# Ranking nanobody variants against a hyperosmotically inducible protein

The starting design is a nanobody modelled with all three CDR loops against a hyperosmotically inducible protein from Hyphomicrobiales, or possibly one domain of it.

Target sequence: MVQKDRRFFGKPPEFLSQRSASTELEAEVASALANDGTVDASDVVVTADHGGVTLAGTVASAQEITRCSQIARGIPGVRHVRNIIGVWGSKI

Starting nanobody: QVQLQESGGGLVQPGGSLRLSCAASGFTFSYDNMYWVRQAPEKGLEWVSTILLYRDYAYYKDSVKGRFTVSRDNAKNTLYLQMNSLKPEDAAQYYCAKDGDGTEYSLDDVNSLAYRGQGTQVTVSS

Co-folded model of the target and the binder:
Amino acid sequence: MVQKDRRFFGKPPEFLSQRSASTELEAEVASALANDGTVDASDVVVTADHGGVTLAGTVASAQEITRCSQIARGIPGVRHVRNIIGVWGSKI
Amino acid sequence: QVQLQESGGGLVQPGGSLRLSCAASGFTFSYDNMYWVRQAPEKGLEWVSTILLYRDYAYYKDSVKGRFTVSRDNAKNTLYLQMNSLKPEDAAQYYCAKDGDGTEYSLDDVNSLAYRGQGTQVTVSS
């Protein structure tokens, strides 16, 4: 039987769920995406709730989908990332 | 193809030090978090340390905090674990690990890490 062992962020999970944390986390993840320089995140929507981050919208390539996940999970306080970003098809 | 290769394990006395290395290839090393995990005989896989993409912030399991230091050298594609003040309970096979490219990431399950190497053995004996 595989025993779960949690990755540690230095504080209990209930501490990370304090008020306004979701709004600040959304802003931090969105800022990191915008400032990274490897993705065009102008059509990416970030939603956060209690350390869970959902990434939605579109990017130019499959590589940028993966990059957005990497950037988001690298931010302190992010506990989960669900990436539902699509690739915008042909450019016009 | 992602490849991770651990080294630097060995036999050490209690209170001794070791420095583990993890040579990485097949991905952009500087783009993602990296992890150290370990497994002692008859025990499950245990998280030890995380180094984040963001400013190389580091997190540690409570029992190793203050004794272990994770770091990386992006120019050499190498992750390190400096282990000081080693105790018998630190004896284990040590692995470096990384997340996969899937659409889901979760901090809560060390067994969800997509990649790890063959490991390097750390033995602590009096």

Both chains are numbered sequentially, without an antibody numbering scheme. CDR1 lies against the target helix carrying Arg67, Gln70 and Arg73. CDR2 covers the end of that helix and the following loop, from Gly74 to Pro76. CDR3 touches the helix, then runs beside the target's Arg79 to Asn83, pairing backbone to backbone.

Every structure and effect on binding here is a computed estimate, presumably reasonable but never measured. Each variant is made from the best design so far and compared with it.

## CDR2 and CDR3 at the target's loop

The Y59F variant is predicted to bind far less strongly than the starting design. Tyr59 in CDR2 only grazes the target's Pro76, yet with phenylalanine the nanobody cannot be placed reliably. The missing hydroxyl presumably matters, although that faint contact does not explain so large a loss.

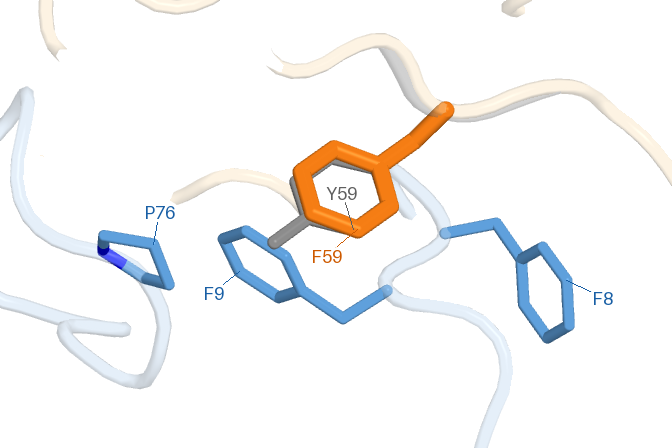
Y59F laid onto the earlier design's pose, with the old side chain gray, the new one orange, and the target's Phe8, Phe9 and Pro76 blue. Only one of the repeated predictions is pictured each time, with dashes for its possible hydrogen bonds; the text counts only contacts that most of the models share.

For the D108E variant, predicted binding improves greatly. Both acids form a salt bridge from CDR3 to the target's Arg79, but glutamate's extra methylene may allow a more comfortable fit. CDR2 also adjusts: Leu52 and Tyr54 gain contact with the target's Gly74, and Tyr54 leaves Pro76 and meets Ile71. D108E is carried forward.

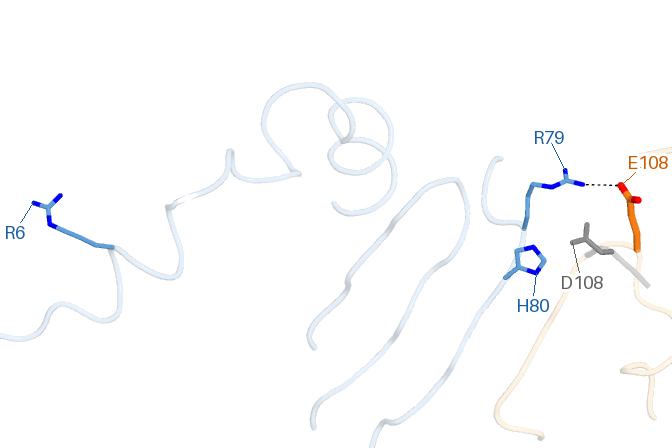
D108E beside the target's Arg6, Arg79 and His80.

## Around the target's Arg73 and Arg82

Incorporating D32E is expected to reduce affinity sharply. Asp32 in CDR1 rests against the target's Gln70 and forms a salt bridge with Arg73. Glutamate keeps the bridge and hydrogen-bonds to Gln70, but backbone hydrogen bonds from the binder's Tyr31 and Tyr54 to the target's Arg67 and Gly74 disappear. The longer side chain probably nudges both loops out of position.

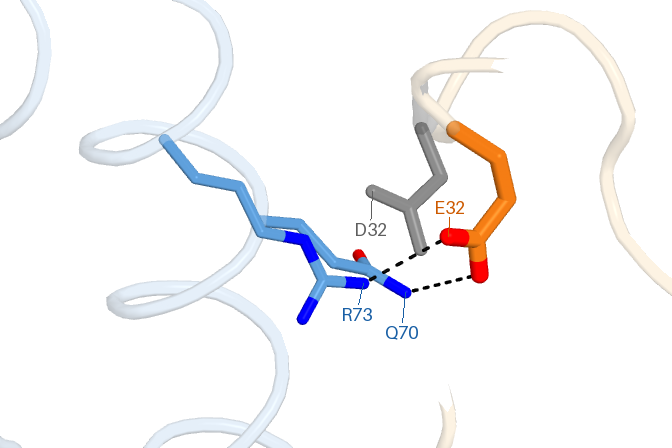
D32E beside the target's Gln70 and Arg73.

The E104I variant is computed to bind much more weakly than the best design so far. There, Glu104 in CDR3 lies along the target's Arg82 and pairs with its charge. Isoleucine keeps only the packing, and the binder's Tyr54 loses touch with the target's Ile71. A branched, wholly nonpolar side chain may be a poor match for this polar spot.

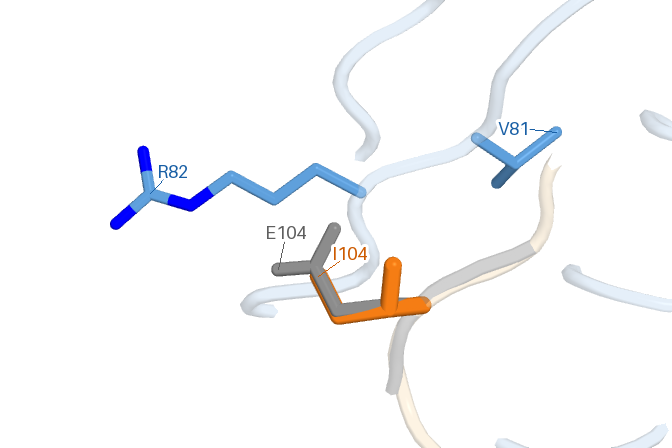
E104I with the target's Val81 and Arg82.

With D99P, modelled binding improves. Asp99 in CDR3 touches the target's Arg73 and forms a salt bridge with it, whereas proline simply sits against it. The binder's Tyr105 also loses contact with the target's Arg79 and His80, so the contacts do not explain the gain. Proline restricts the backbone and may hold CDR3 in a suitable shape. D99P joins D108E in the best design so far.

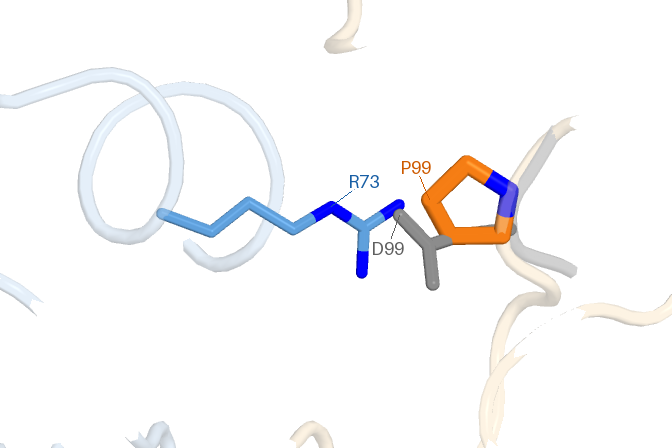
D99P next to the target's Arg73.

## CDR1 and CDR2 along the helix and its end

Introducing L52N is predicted to lower affinity. Leu52 in CDR2 covers the target's Gly74 and Pro76. Asparagine gives up Pro76 and hydrogen-bonds to the Gly74 backbone, while the binder's Tyr54 loses its own bond there and its packing against Gly74 and Ile75. The new polar contact seems to displace a better arrangement.

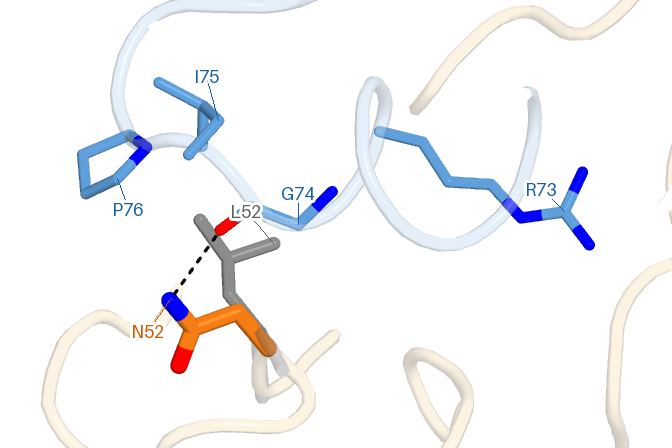
L52N with the target's Arg73, Gly74, Ile75 and Pro76.

The R55G variant is expected to bind less strongly than the best design so far. Arg55 in CDR2 forms a salt bridge with the target's Glu28 and leans on Pro76, while glycine makes no lasting contact. The neighbouring Leu52 and Tyr54 also lose part of their hold on the helix, suggesting that a flexible glycine loosens the loop.

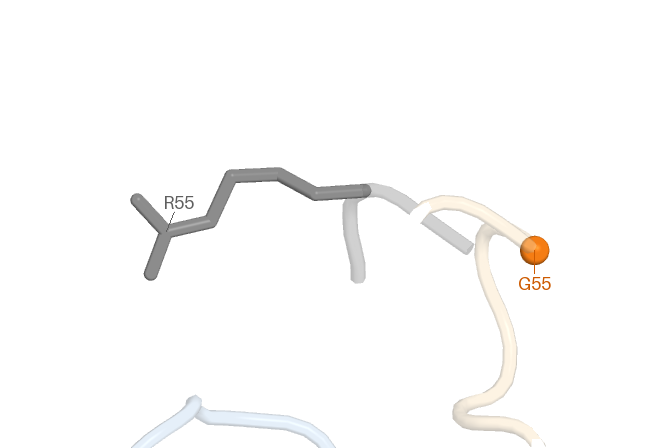
R55G with the old binder laid onto the new pose and no target residue near enough to draw.

For the D32R variant, predicted binding deteriorates severely, and no dependable arrangement of the complex emerges. The mutation replaces the small CDR1 acid that meets the target's Gln70 and Arg73 with a long, positive side chain. Repulsion from Arg73 and crowding are both plausible causes.

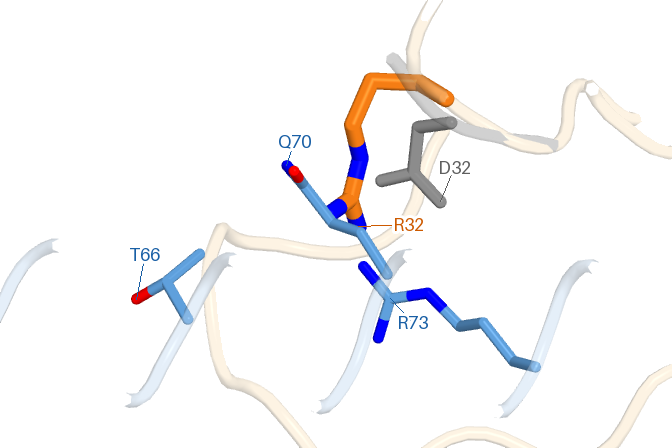
D32R laid onto the earlier design's pose, near the target's Thr66, Gln70 and Arg73.

Incorporating Y57F leaves computed affinity about the same, and the mutation is not kept. Either CDR2 ring lies against the target's Pro76, so this hydroxyl appears dispensable. The salt bridge between the binder's Arg55 and the target's Glu28 also disappears, which suggests that Arg55 offers something beyond that charge pair.

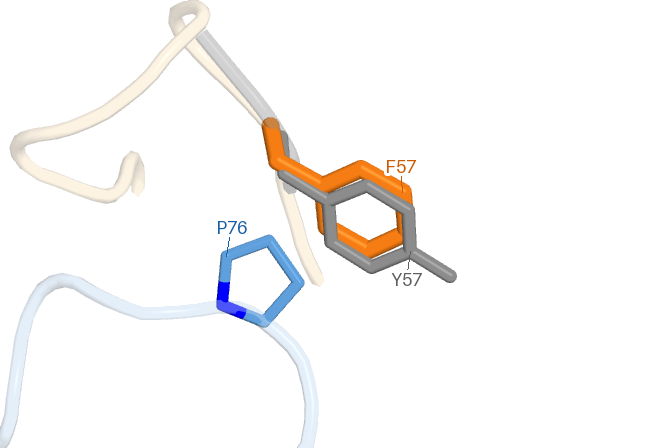
Y57F against the target's Pro76.

The Y31Q variant is predicted to bind about as strongly as the best design so far, so Tyr31 stays. In CDR1, both residues rest against the target's Arg67 and hydrogen-bond to it through their backbone. Neither interaction seems to need an aromatic ring.

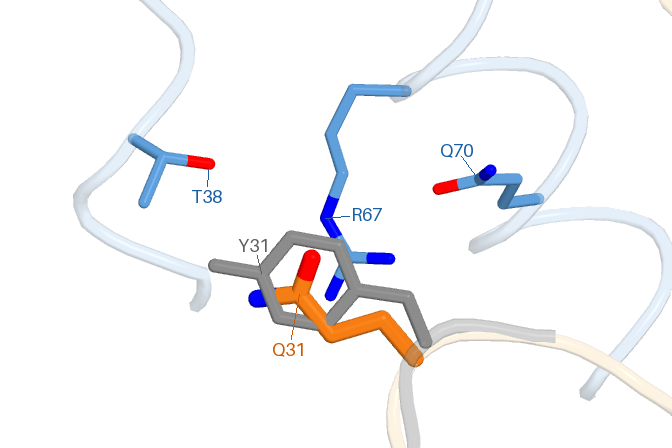
Y31Q with the target's Thr38, Arg67 and Gln70.

With D32T, modelled binding falls steeply. Unlike aspartate, threonine holds neither Gln70 nor Arg73 of the target. The binder also loses the backbone hydrogen bonds of Tyr31 and Tyr54 and the salt bridge of Arg55. Small size without the negative charge is apparently not enough at this CDR1 position.

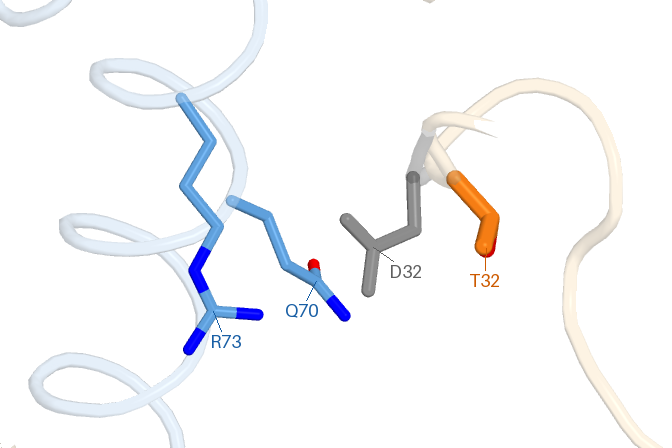
D32T near the target's Gln70 and Arg73.

## The target's strand and the adjacent helix

Introducing T103D is not expected to alter affinity appreciably, and Thr103 is retained. Both CDR3 residues make the same backbone hydrogen bond with the target's Asn83. A contact between main chains plausibly depends little on which of these side chains is attached.

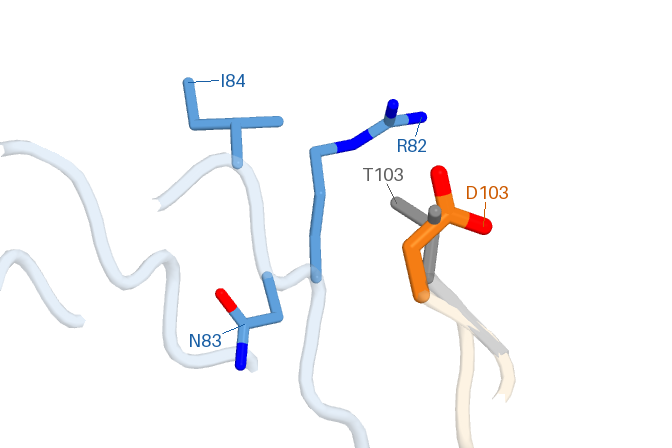
T103D alongside the target's Arg82, Asn83 and Ile84.

The D32I variant is computed to bind far less strongly than the best design so far. Isoleucine still touches the target's Gln70, as the binder's Tyr31 now does, but it cannot form aspartate's salt bridge with Arg73. The backbone hydrogen bonds of Tyr31 and Tyr54 are lost again, along with Tyr54's contact with the target's Ile71. Nonpolar packing seems no substitute for a short acid.

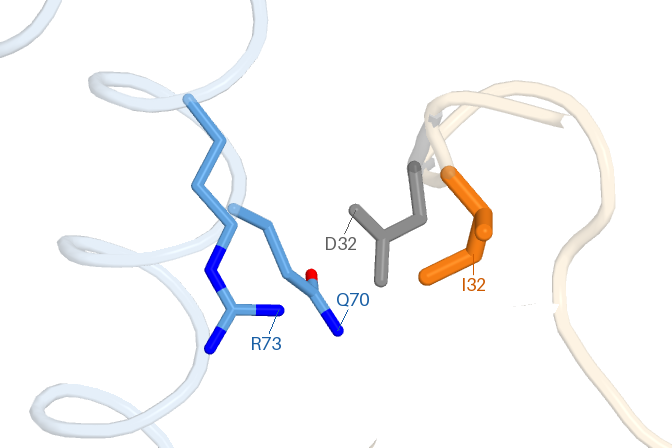
D32I facing the target's Gln70 and Arg73.

For the S106E variant, predicted binding persists essentially unchanged, so Ser106 remains. Serine and glutamate both hydrogen-bond from CDR3 to the target's His80. The binder's Glu104 and Tyr105 gain hydrogen bonds to that histidine too, a reminder that added contacts need not improve a design.

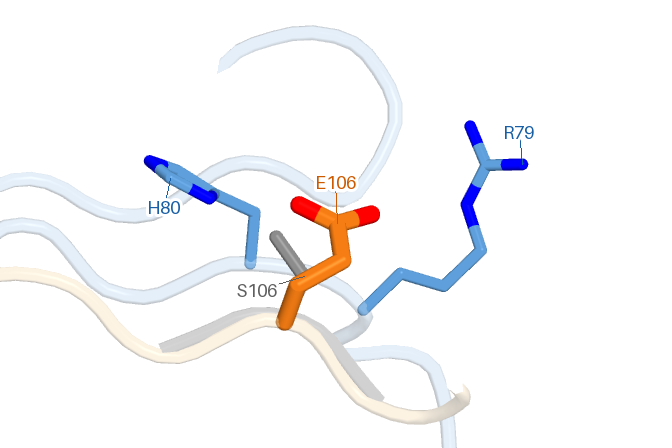
S106E beside the target's Arg79 and His80.

Incorporating Y105W makes little difference to modelled affinity and is not carried forward. Tyr105 in CDR3 lies against the target's Arg73 and Val81 and pairs with the Val81 backbone. Tryptophan preserves all this and also reaches Val78, Arg79 and His80. The smaller ring may already supply what is useful here.

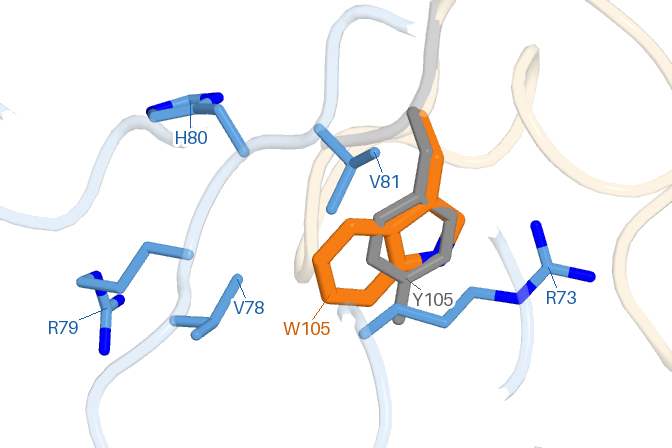
Y105W among the target's Arg73, Val78, Arg79, His80 and Val81.

The E104Q variant is expected to bind about as well as the best design so far, which keeps Glu104. Glutamine gives up the salt bridge with the target's Arg82 and only brushes that residue and Val81. The charge therefore looks dispensable, and the E104I penalty more likely reflects isoleucine's shape or lack of polarity.

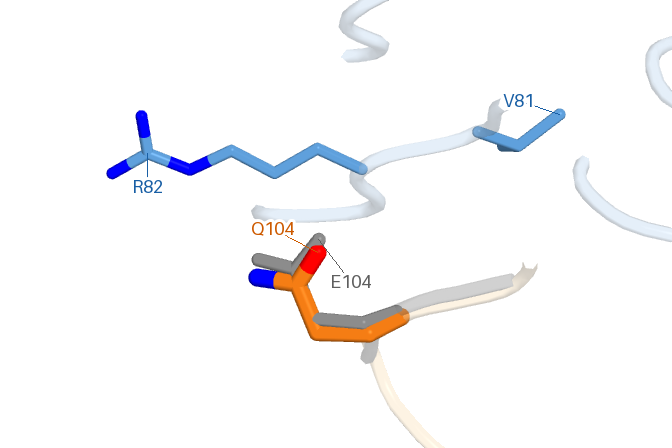
E104Q near the target's Val81 and Arg82.

With L107W, predicted binding deteriorates greatly. Like Leu107 in CDR3, tryptophan rests on the target's Arg79 and pairs with its backbone, but it also meets Phe15 and Leu16. The binder's framework picks up the target's Phe8 and Phe9, while its Asn33, Leu52 and Tyr54 lose contacts with the helix. The bulky ring may draw in the target's N-terminal region at the expense of the main site.

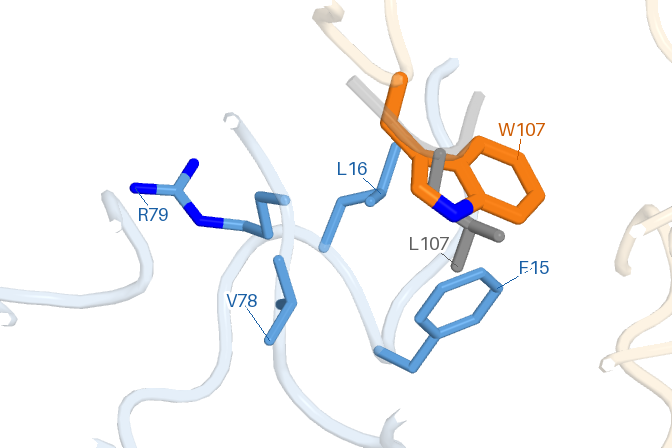
L107W with the old binder laid onto the new pose, near the target's Phe15, Leu16, Val78 and Arg79.

## The whole interface

The best design overall is D99P/D108E. It is predicted to bind far more strongly than the start, and its interface is modelled with confidence.

Final nanobody: QVQLQESGGGLVQPGGSLRLSCAASGFTFSYDNMYWVRQAPEKGLEWVSTILLYRDYAYYKDSVKGRFTVSRDNAKNTLYLQMNSLKPEDAAQYYCAKPGDGTEYSLEDVNSLAYRGQGTQVTVSS

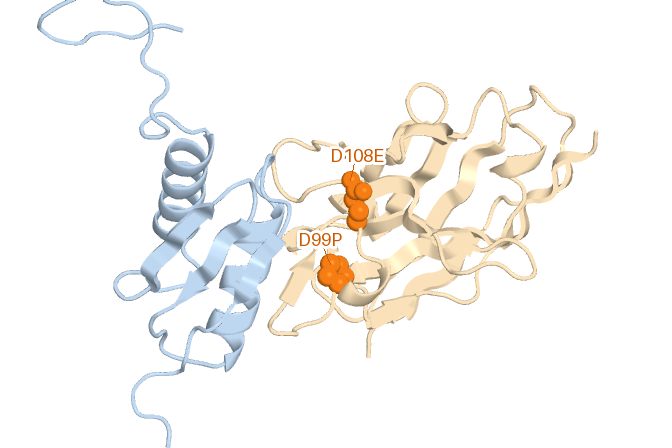
The final complex, with the target pale blue, the binder pale orange and the D99P/D108E side chains as orange spheres.

Against this arginine-rich surface, the predictions favor acids of particular lengths: aspartate at binder position 32, facing the target's Arg73, and glutamate at 108, facing Arg79. Not every arginine contact needs an opposite charge, since proline outranks aspartate at 99, and glutamine serves about as well as glutamate at 104.

Around the target's Gly74 and Pro76, they favor a CDR2 with nonpolar Leu52, Arg55 rather than glycine, either tested ring at 57, and an intact backbone hydrogen bond from Tyr54. They also favor Tyr59, which hydrogen-bonds to the target's Gly77 backbone in the final design. CDR3 pairs with the target's backbone through positions 103, 105 and 107, accepting tyrosine or tryptophan at 105 and preferring leucine at 107. Binder positions 31, 103 and 106 tolerate the polar replacements tried.

The changes predicted to cost most are lengthening, neutralizing or reversing the charge of Asp32, removing the Tyr59 hydroxyl, and placing isoleucine at 104 or tryptophan at 107.